The target is the bacterial capsular polysaccharide assembling protein CapF C-terminal domain-containing protein.

Target sequence: MGKVRRLAIGEKAWTDARGWVLNPLPLAGLEGKPLGNFHVASMQPGAIRGNHAHGSAAEWLLFCGGPAALIAGEEEILVSGTEPELFEIPPGLPHAIVNRSDREIFVVVFYEEKELQTAPAKLL

Starting binder sequence: DEILEELRELEEEMPDEQGREFARHLIEQYEESKGMSPERRERMGQFLIQLAAAMLEMKRRQQ

Predicted structure:
Amino acid sequence: MGKVRRLAIGEKAWTDARGWVLNPLPLAGLEGKPLGNFHVASMQPGAIRGNHAHGSAAEWLLFCGGPAALIAGEEEILVSGTEPELFEIPPGLPHAIVNRSDREIFVVVFYEEKELQTAPAKLL
Amino acid sequence: DEILEELRELEEEMPDEQGREFARHLIEQYEESKGMSPERRERMGQFLIQLAAAMLEMKRRQQ
Repeated sequence: MGKVRRLAIGEKAWTDARGWVLNPLPLAGLEGKPLGNFHVASMQPGAIRGNHAHGSAAEWLLFCGGPAALIAGEEEILVSGTEPELFEIPPGLPHAIVNRSDREIFVVVFYEEKELQTAPAKLL
Repeated sequence: DEILEELRELEEEMPDEQGREFARHLIEQYEESKGMSPERRERMGQFLIQLAAAMLEMKRRQQ
């Protein structure tokens, strides 16, 4: 079972005084590939999502806001929210996310397949 | 609905099929969010526009 990876955004984002612009698909190795699912999780303060594992494919999470946390396997990763942060969740790794801020944040979720095998795995 | 109109315009402007597929996912999510409070739906819709516009801008820079 693999571990969560934080993906370096580097030059794939353009940042200026207005904020940032990012295409996360090349960072996930999905440039030019089918995008079976792409959606946004709107998370109110204190909201928890996930508490599951996907058995067959990787999933990517782009945090747009924070502070937040990603719980993945035995790791707790803190997300500051000062810039976008992209993570790759390997197949089979239990994970959950939580908005630890006092405002709404958005987490972008995407993967290549239209549907993922999903099993419950309570972490939060 | 101004948010839906803008998302569809962004979809049409995408330079490749992946970009259009990306935009279609956002449009579908916006259409499925009618049960959300109007204020939350508006904030999410504006975020979806930002994502689509960002994708379009990045694809144009990488041409």

Nothing here is measured: all structures and effects on binding are computed predictions.

## Trial 1: F47Y and M58W

What do F47Y and M58W do to the starting design? On binder helix 3, Phe47 packs against the target's Val40, Cys64, Phe106 and Val108, and Met58 against its Lys12 and Val21 through Asn23.

Prediction: The pair is computed to be highly unfavorable, and no reliable pose emerges. A hydroxyl in a nonpolar patch or a bulky tryptophan could be responsible.

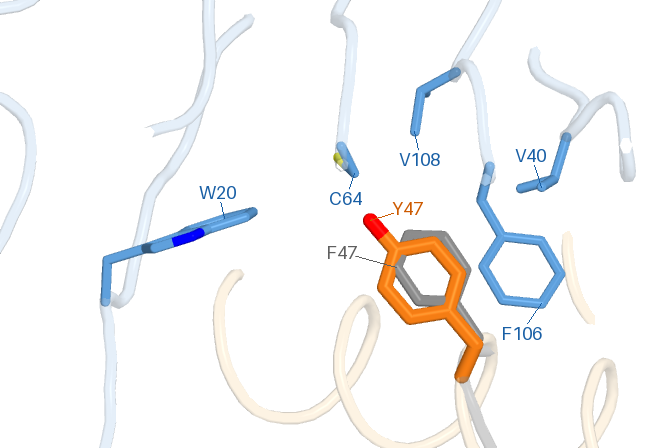
F47Y overlaid on the earlier pose near target Val40, Cys64, Phe106 and Val108, with the old side chain gray, the new one orange and target residues blue. In every panel, a dashed line is a polar contact in that particular model; the text counts only contacts that most of the models share.

## Trial 2: E21Y and M44V

How does the binder take E21Y with M44V? Glu21, on helix 2, touches target Leu35 and hydrogen-bonds to its backbone. Met44, on helix 3, rests on target Phe106.

Prediction: The predicted effect is strongly negative, so the start remains the running best. The pose is uncertain, but tyrosine may disturb the hydrogen bond, or valine may fall short of Phe106.

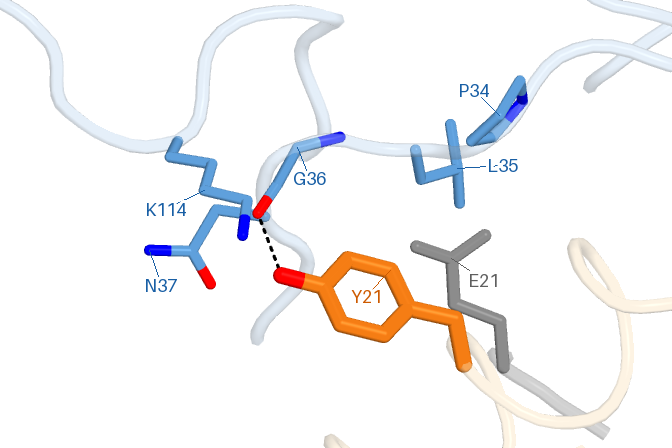
E21Y beside target Pro34, Leu35, Gly36 and Asn37.

## Trial 3: H25Q and F47I

What follows from H25Q and F47I? Binder His25 hydrogen-bonds to the backbone of target Leu35 and lies against Leu35, Asn37 and Phe38. Phe47 covers the target's nonpolar patch around Val40.

Prediction: Together they are predicted to weaken binding greatly. The binder cannot be placed reliably, perhaps because both substitutions remove flat rings that pack against target strands.

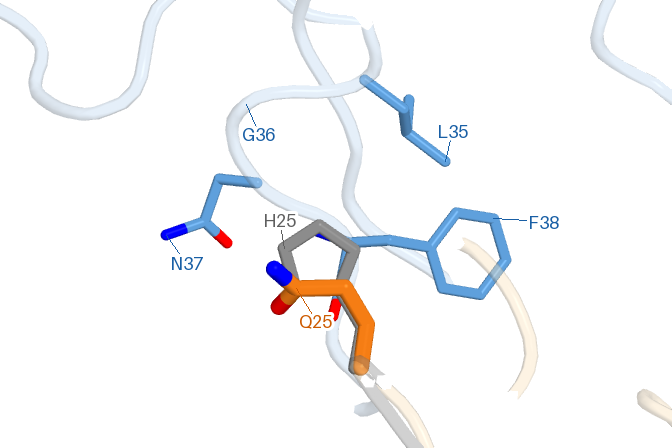
H25Q overlaid on the earlier pose near target Leu35, Asn37 and Phe38.

## Trial 4: L51E and A54P

What happens with L51E and A54P in helix 3? Leu51 contacts target Val108, and Ala54 contacts target Val21.

Prediction: This combination is computed to be very unfavorable and yields no dependable complex. Burying a charge is costly and proline disrupts helices, so either could explain it.

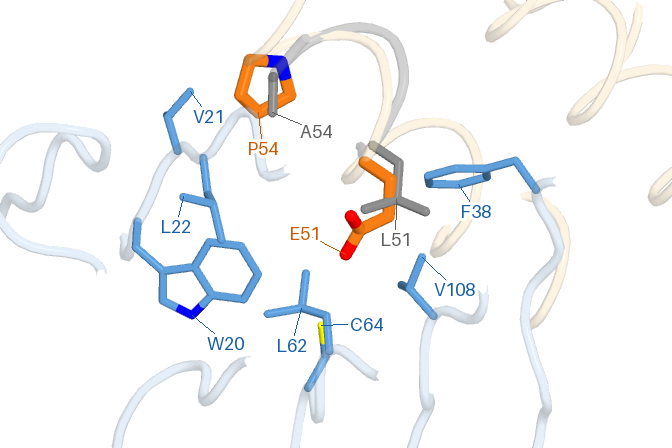
L51E and A54P overlaid on the earlier pose near target Trp20, Val21, Phe38 and Val108.

## Trial 5: Q18E

What does Q18E do alone? Gln18, on binder helix 2, touches target Leu25 and hydrogen-bonds to the backbone of the target loop at Leu30 and Lys33.

Prediction: Q18E is predicted to weaken binding sharply, leaving the pose unresolved. Glutamate has nearly the same shape but cannot donate hydrogen bonds, which this loop probably needs.

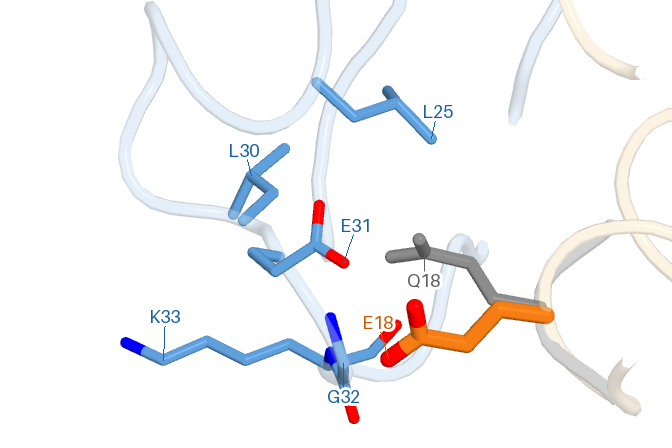
Q18E overlaid on the earlier pose near target Leu25 and Leu30 through Lys33.

## Trial 6: E21Q and L48M

How do E21Q and L48M fare? Binder Glu21 meets target Leu35 through packing and a backbone hydrogen bond, while Leu48 sits against target Val40.

Prediction: The predicted effect is positive, and this design becomes the running best. Gln21 keeps the hydrogen bond, Met48 only grazes Val40, and binder Met58 loses touch with target Lys12. These contacts do not explain the gain, and neither substitution can be credited alone.

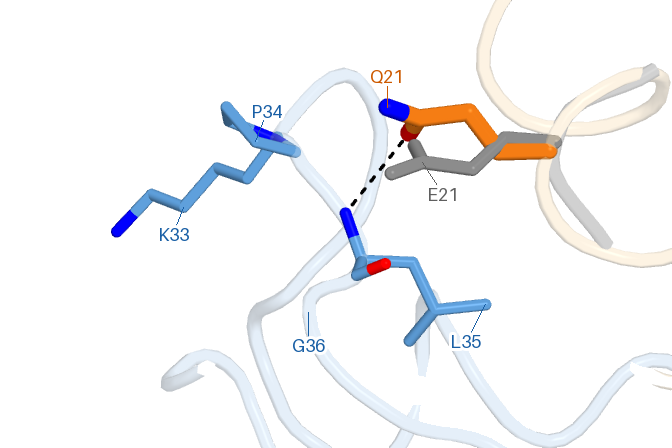
E21Q beside target Lys33, Pro34, Leu35 and Gly36.

## Trial 7: F22Y and L26K

What comes of adding F22Y and L26K? On binder helix 2, Phe22 and Leu26 both pack against target Phe38, and Phe22 also reaches Leu35.

Prediction: A large negative effect is predicted, with no trustworthy pose. Lysine's charge may suit Phe38 poorly, or tyrosine may crowd the site.

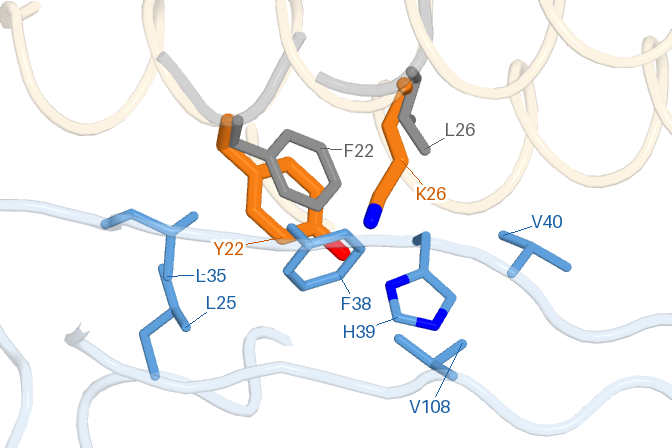
F22Y and L26K overlaid on the earlier pose near target Leu25, Leu35 and Phe38.

## Trial 8: M44F and F47I

What if M44F accompanies F47I? Binder Met44 and Phe47 share target Phe106, with Phe47 also touching Val40, Cys64 and Val108.

Prediction: The pair is computed to be strongly unfavorable, and its placement is unclear. Both residues remain hydrophobic, so shape probably matters here as well as greasiness.

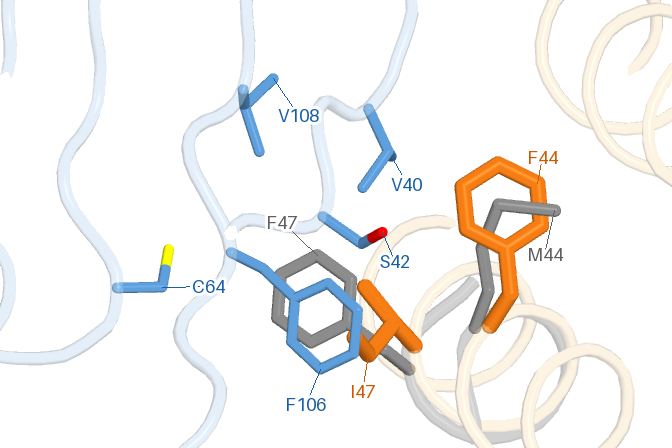
M44F and F47I overlaid on the earlier pose near target Val40, Cys64, Phe106 and Val108.

## Trial 9: M55Q

What does M55Q change? Met55, on binder helix 3, lies against target Asn23 and Leu25.

Prediction: Predicted binding is about the same, and Met55 stays. Gln55 touches Asn23 and hydrogen-bonds to it but gives up Leu25, plausibly an even trade.

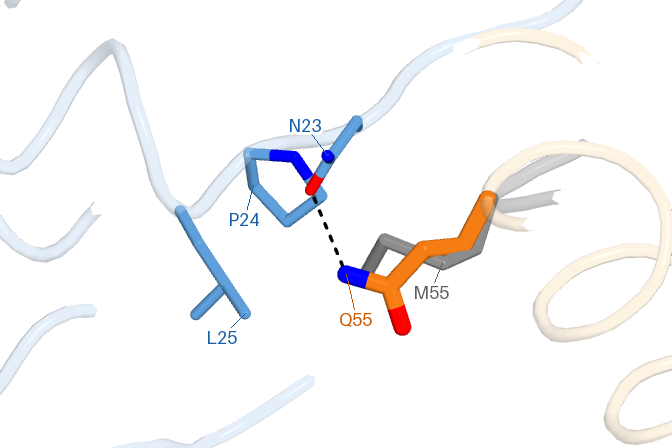
M55Q beside target Asn23, Pro24 and Leu25.

## Trial 10: Q21E and H25Y

What is the effect of Q21E with H25Y? Binder Gln21 and His25 both hydrogen-bond to the backbone of target Leu35, and His25 also packs against Leu35, Asn37 and Phe38.

Prediction: These substitutions are predicted to weaken binding severely, and no clear pose forms. The starting design accommodates Glu21, so suspicion falls mainly on the larger Tyr25, though it is not tested alone.

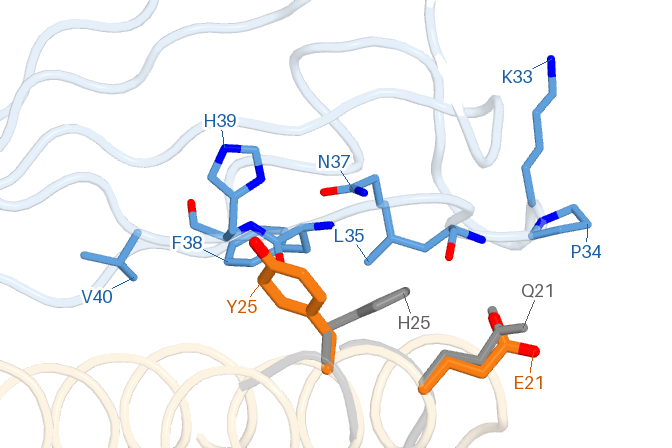
H25Y and Q21E overlaid on the earlier pose near target Leu35, Asn37 and Phe38.

## Trial 11: A54S

How does A54S play out? The methyl group of binder Ala54 touches target Val21.

Prediction: A54S is predicted to strengthen binding and joins Gln21 and Met48 in the running best. Ser54 keeps the Val21 contact and adds a hydrogen bond to the backbone of target Leu22. The likely benefit is a new polar link with little extra bulk.

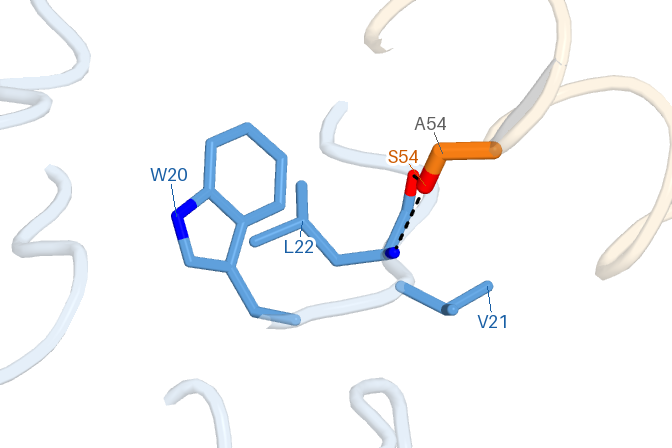
A54S beside target Trp20, Val21 and Leu22.

## Trial 12: F22H and L51Q

What do F22H and L51Q bring? In the current running best, Phe22 contacts target Phe38, and Leu51 contacts target Trp20, Phe38 and Val108.

Prediction: The predicted effect is heavily negative, without a credible pose. A polar amide among Leu51's hydrophobic partners is a plausible cause, although histidine may contribute.

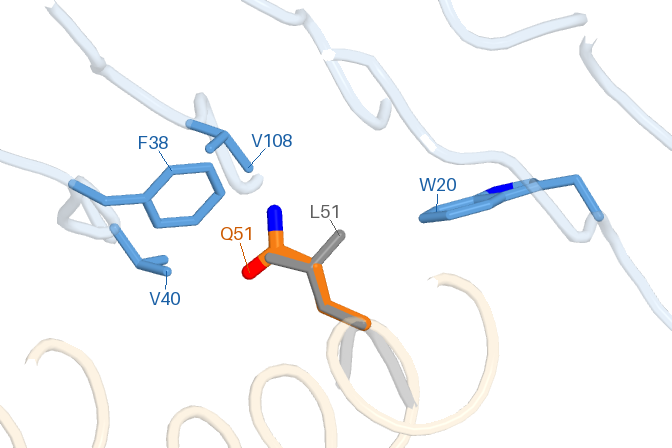
L51Q overlaid on the earlier pose near target Trp20, Phe38 and Val108.

## Trial 13: F22Q

What about F22Q by itself? The ring of binder Phe22 leans on target Phe38.

Prediction: The substitution is computed to be roughly neutral and is not kept. Gln22 packs against target Leu25, Leu35 and Phe38, so a ring appears unnecessary here. That hints that the partner substitutions, L26K and L51Q, mattered in trials 7 and 12, without proving it.

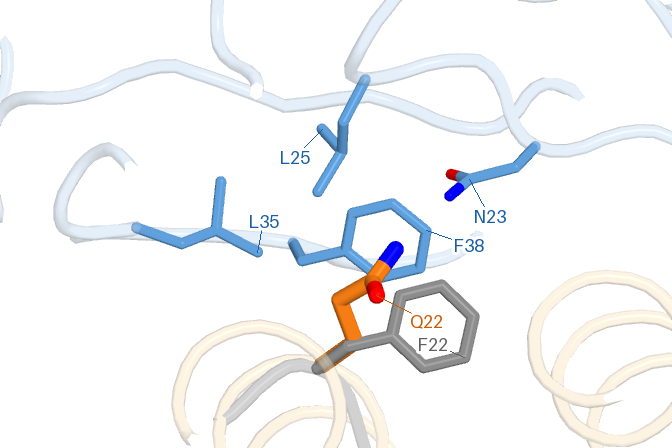
F22Q beside target Leu25, Leu35 and Phe38.

## Trial 14: Q50V

What results from Q50V? Gln50, on binder helix 3, only brushes target Trp20.

Prediction: Q50V is computed to be unfavorable. Val50 makes no lasting target contact, and neighboring Leu51 loses Trp20. Valine is short and a poorer helix former, so it may unsettle the local packing.

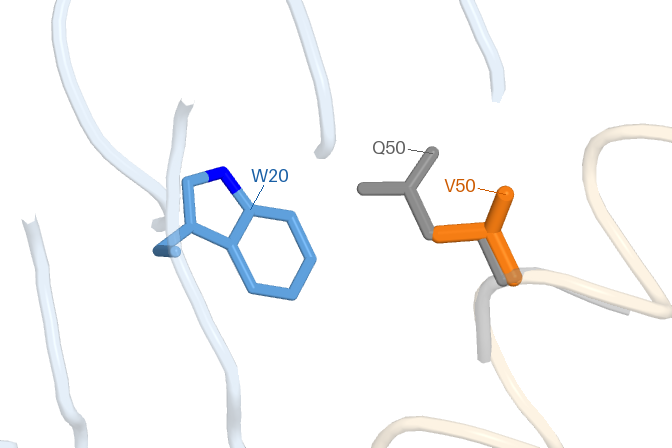
Q50V near target Trp20.

## Trial 15: M48I and S54A

Where do M48I and S54A lead? Binder Met48 now packs on target Val40, while Ser54 touches target Val21 and hydrogen-bonds to the Leu22 backbone.

Prediction: They are predicted to weaken binding, so Met48 and Ser54 stay. Ile48 scarcely reaches Val40, and Ala54 keeps Val21 but lacks the hydrogen bond. Binder Gln29 gains packing on Val40, while Leu51 loses target Trp20 and Glu57 loses Val21. The missing hydrogen bond fits trial 11, but isoleucine may share the cost.

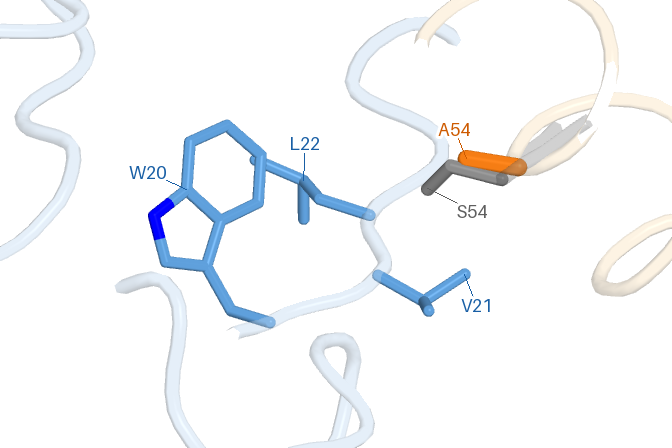
S54A beside target Trp20, Val21 and Leu22.

## Trial 16: Q18E

How does Q18E behave in the current running best? Gln18 now packs against target Leu25, Glu31 and Gly32 and hydrogen-bonds to the backbone at Leu30, Gly32 and Lys33.

Prediction: Again the predicted effect is strongly negative. Of those hydrogen bonds, Glu18 retains only the one to Gly32, and its charge sits close to Glu31. Lost hydrogen bonding and repulsion probably act together.

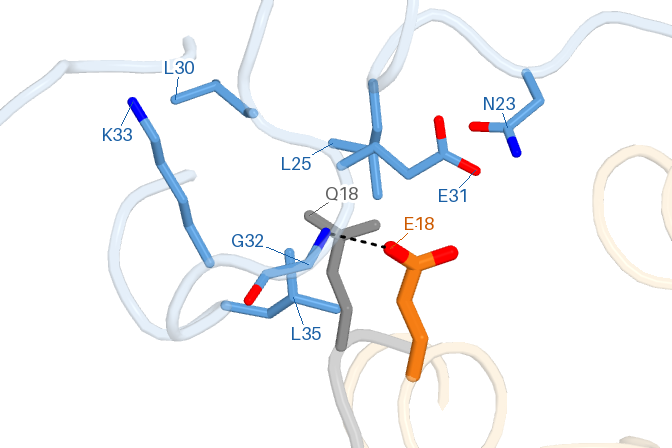
Q18E beside target Leu25 and Leu30 through Lys33.

## Trial 17: Q18N

And what does Q18N do? The amide of binder Gln18 links to the same target backbone at Leu30, Gly32 and Lys33.

Prediction: Little change in binding is predicted, and Gln18 stays. Asn18 preserves the hydrogen bonds and packs only on Gly32, while binder Lys59 gains a salt bridge with target Glu31. The neutral amide seems to matter more than side-chain length.

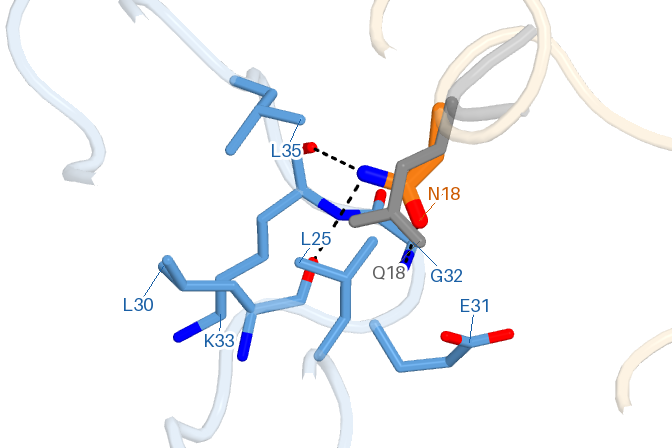
Q18N beside target Leu30, Glu31, Gly32 and Lys33.

## Trial 18: F47Y

What does F47Y do on its own? Binder Phe47 now contacts target Trp20, Val40, Cys64, Phe106 and Val108.

Prediction: F47Y is computed to be highly unfavorable. Tyr47 loses Trp20 but keeps the other partners. Binder Leu51 also loses Trp20, Met48 loses Val40, and Gln18 no longer packs on target Gly32. The hydroxyl probably fits this nonpolar patch badly and shifts the binder.

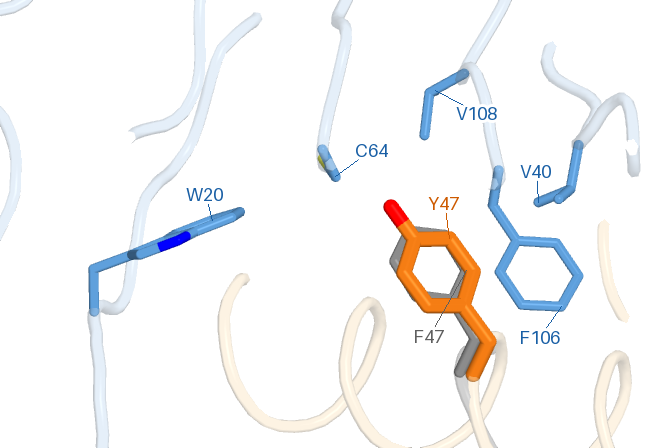
F47Y among target Trp20, Val40, Cys64, Phe106 and Val108.

## What the predictions favor

The overall best design comes from trial 11 and carries E21Q, L48M and A54S. It is predicted to bind far better than the start, with a confidently modelled interface.

Final binder sequence: DEILEELRELEEEMPDEQGRQFARHLIEQYEESKGMSPERRERMGQFMIQLAASMLEMKRRQQ

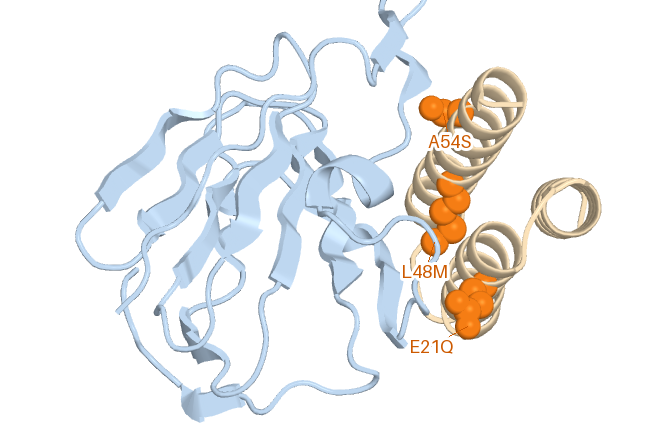
The final complex, with the target pale blue, the binder pale orange and side chains that differ from the start as orange spheres.

The predictions favor a hydrophobic center on binder helix 3, with phenylalanine at 47 and leucine at 51 covering the target surface formed by Trp20, Phe38, Val40, Cys64, Phe106 and Val108. Methionines at 44, 48 and 58 and leucine at 26 extend that packing, though the evidence for them comes from paired substitutions.

Around this center, they favor hydrogen bonds to the target's backbone: a neutral amide at binder position 18 for the Leu30 to Lys33 loop, Gln21 and His25 for Leu35, and serine at 54 for Leu22. Binder positions 22 and 55 tolerate glutamine. Binder Gln29's hydrogen bond to target Val40 and Arg43's salt bridge with target Glu104 persist but are untested.

The clearest things to avoid in the binder are glutamate at 18 and tyrosine at 47, followed by valine at 50. Polar residues at 51, isoleucine at 47, lysine at 26, proline at 54 and replacements for His25 also look risky, although each is tried only alongside another substitution.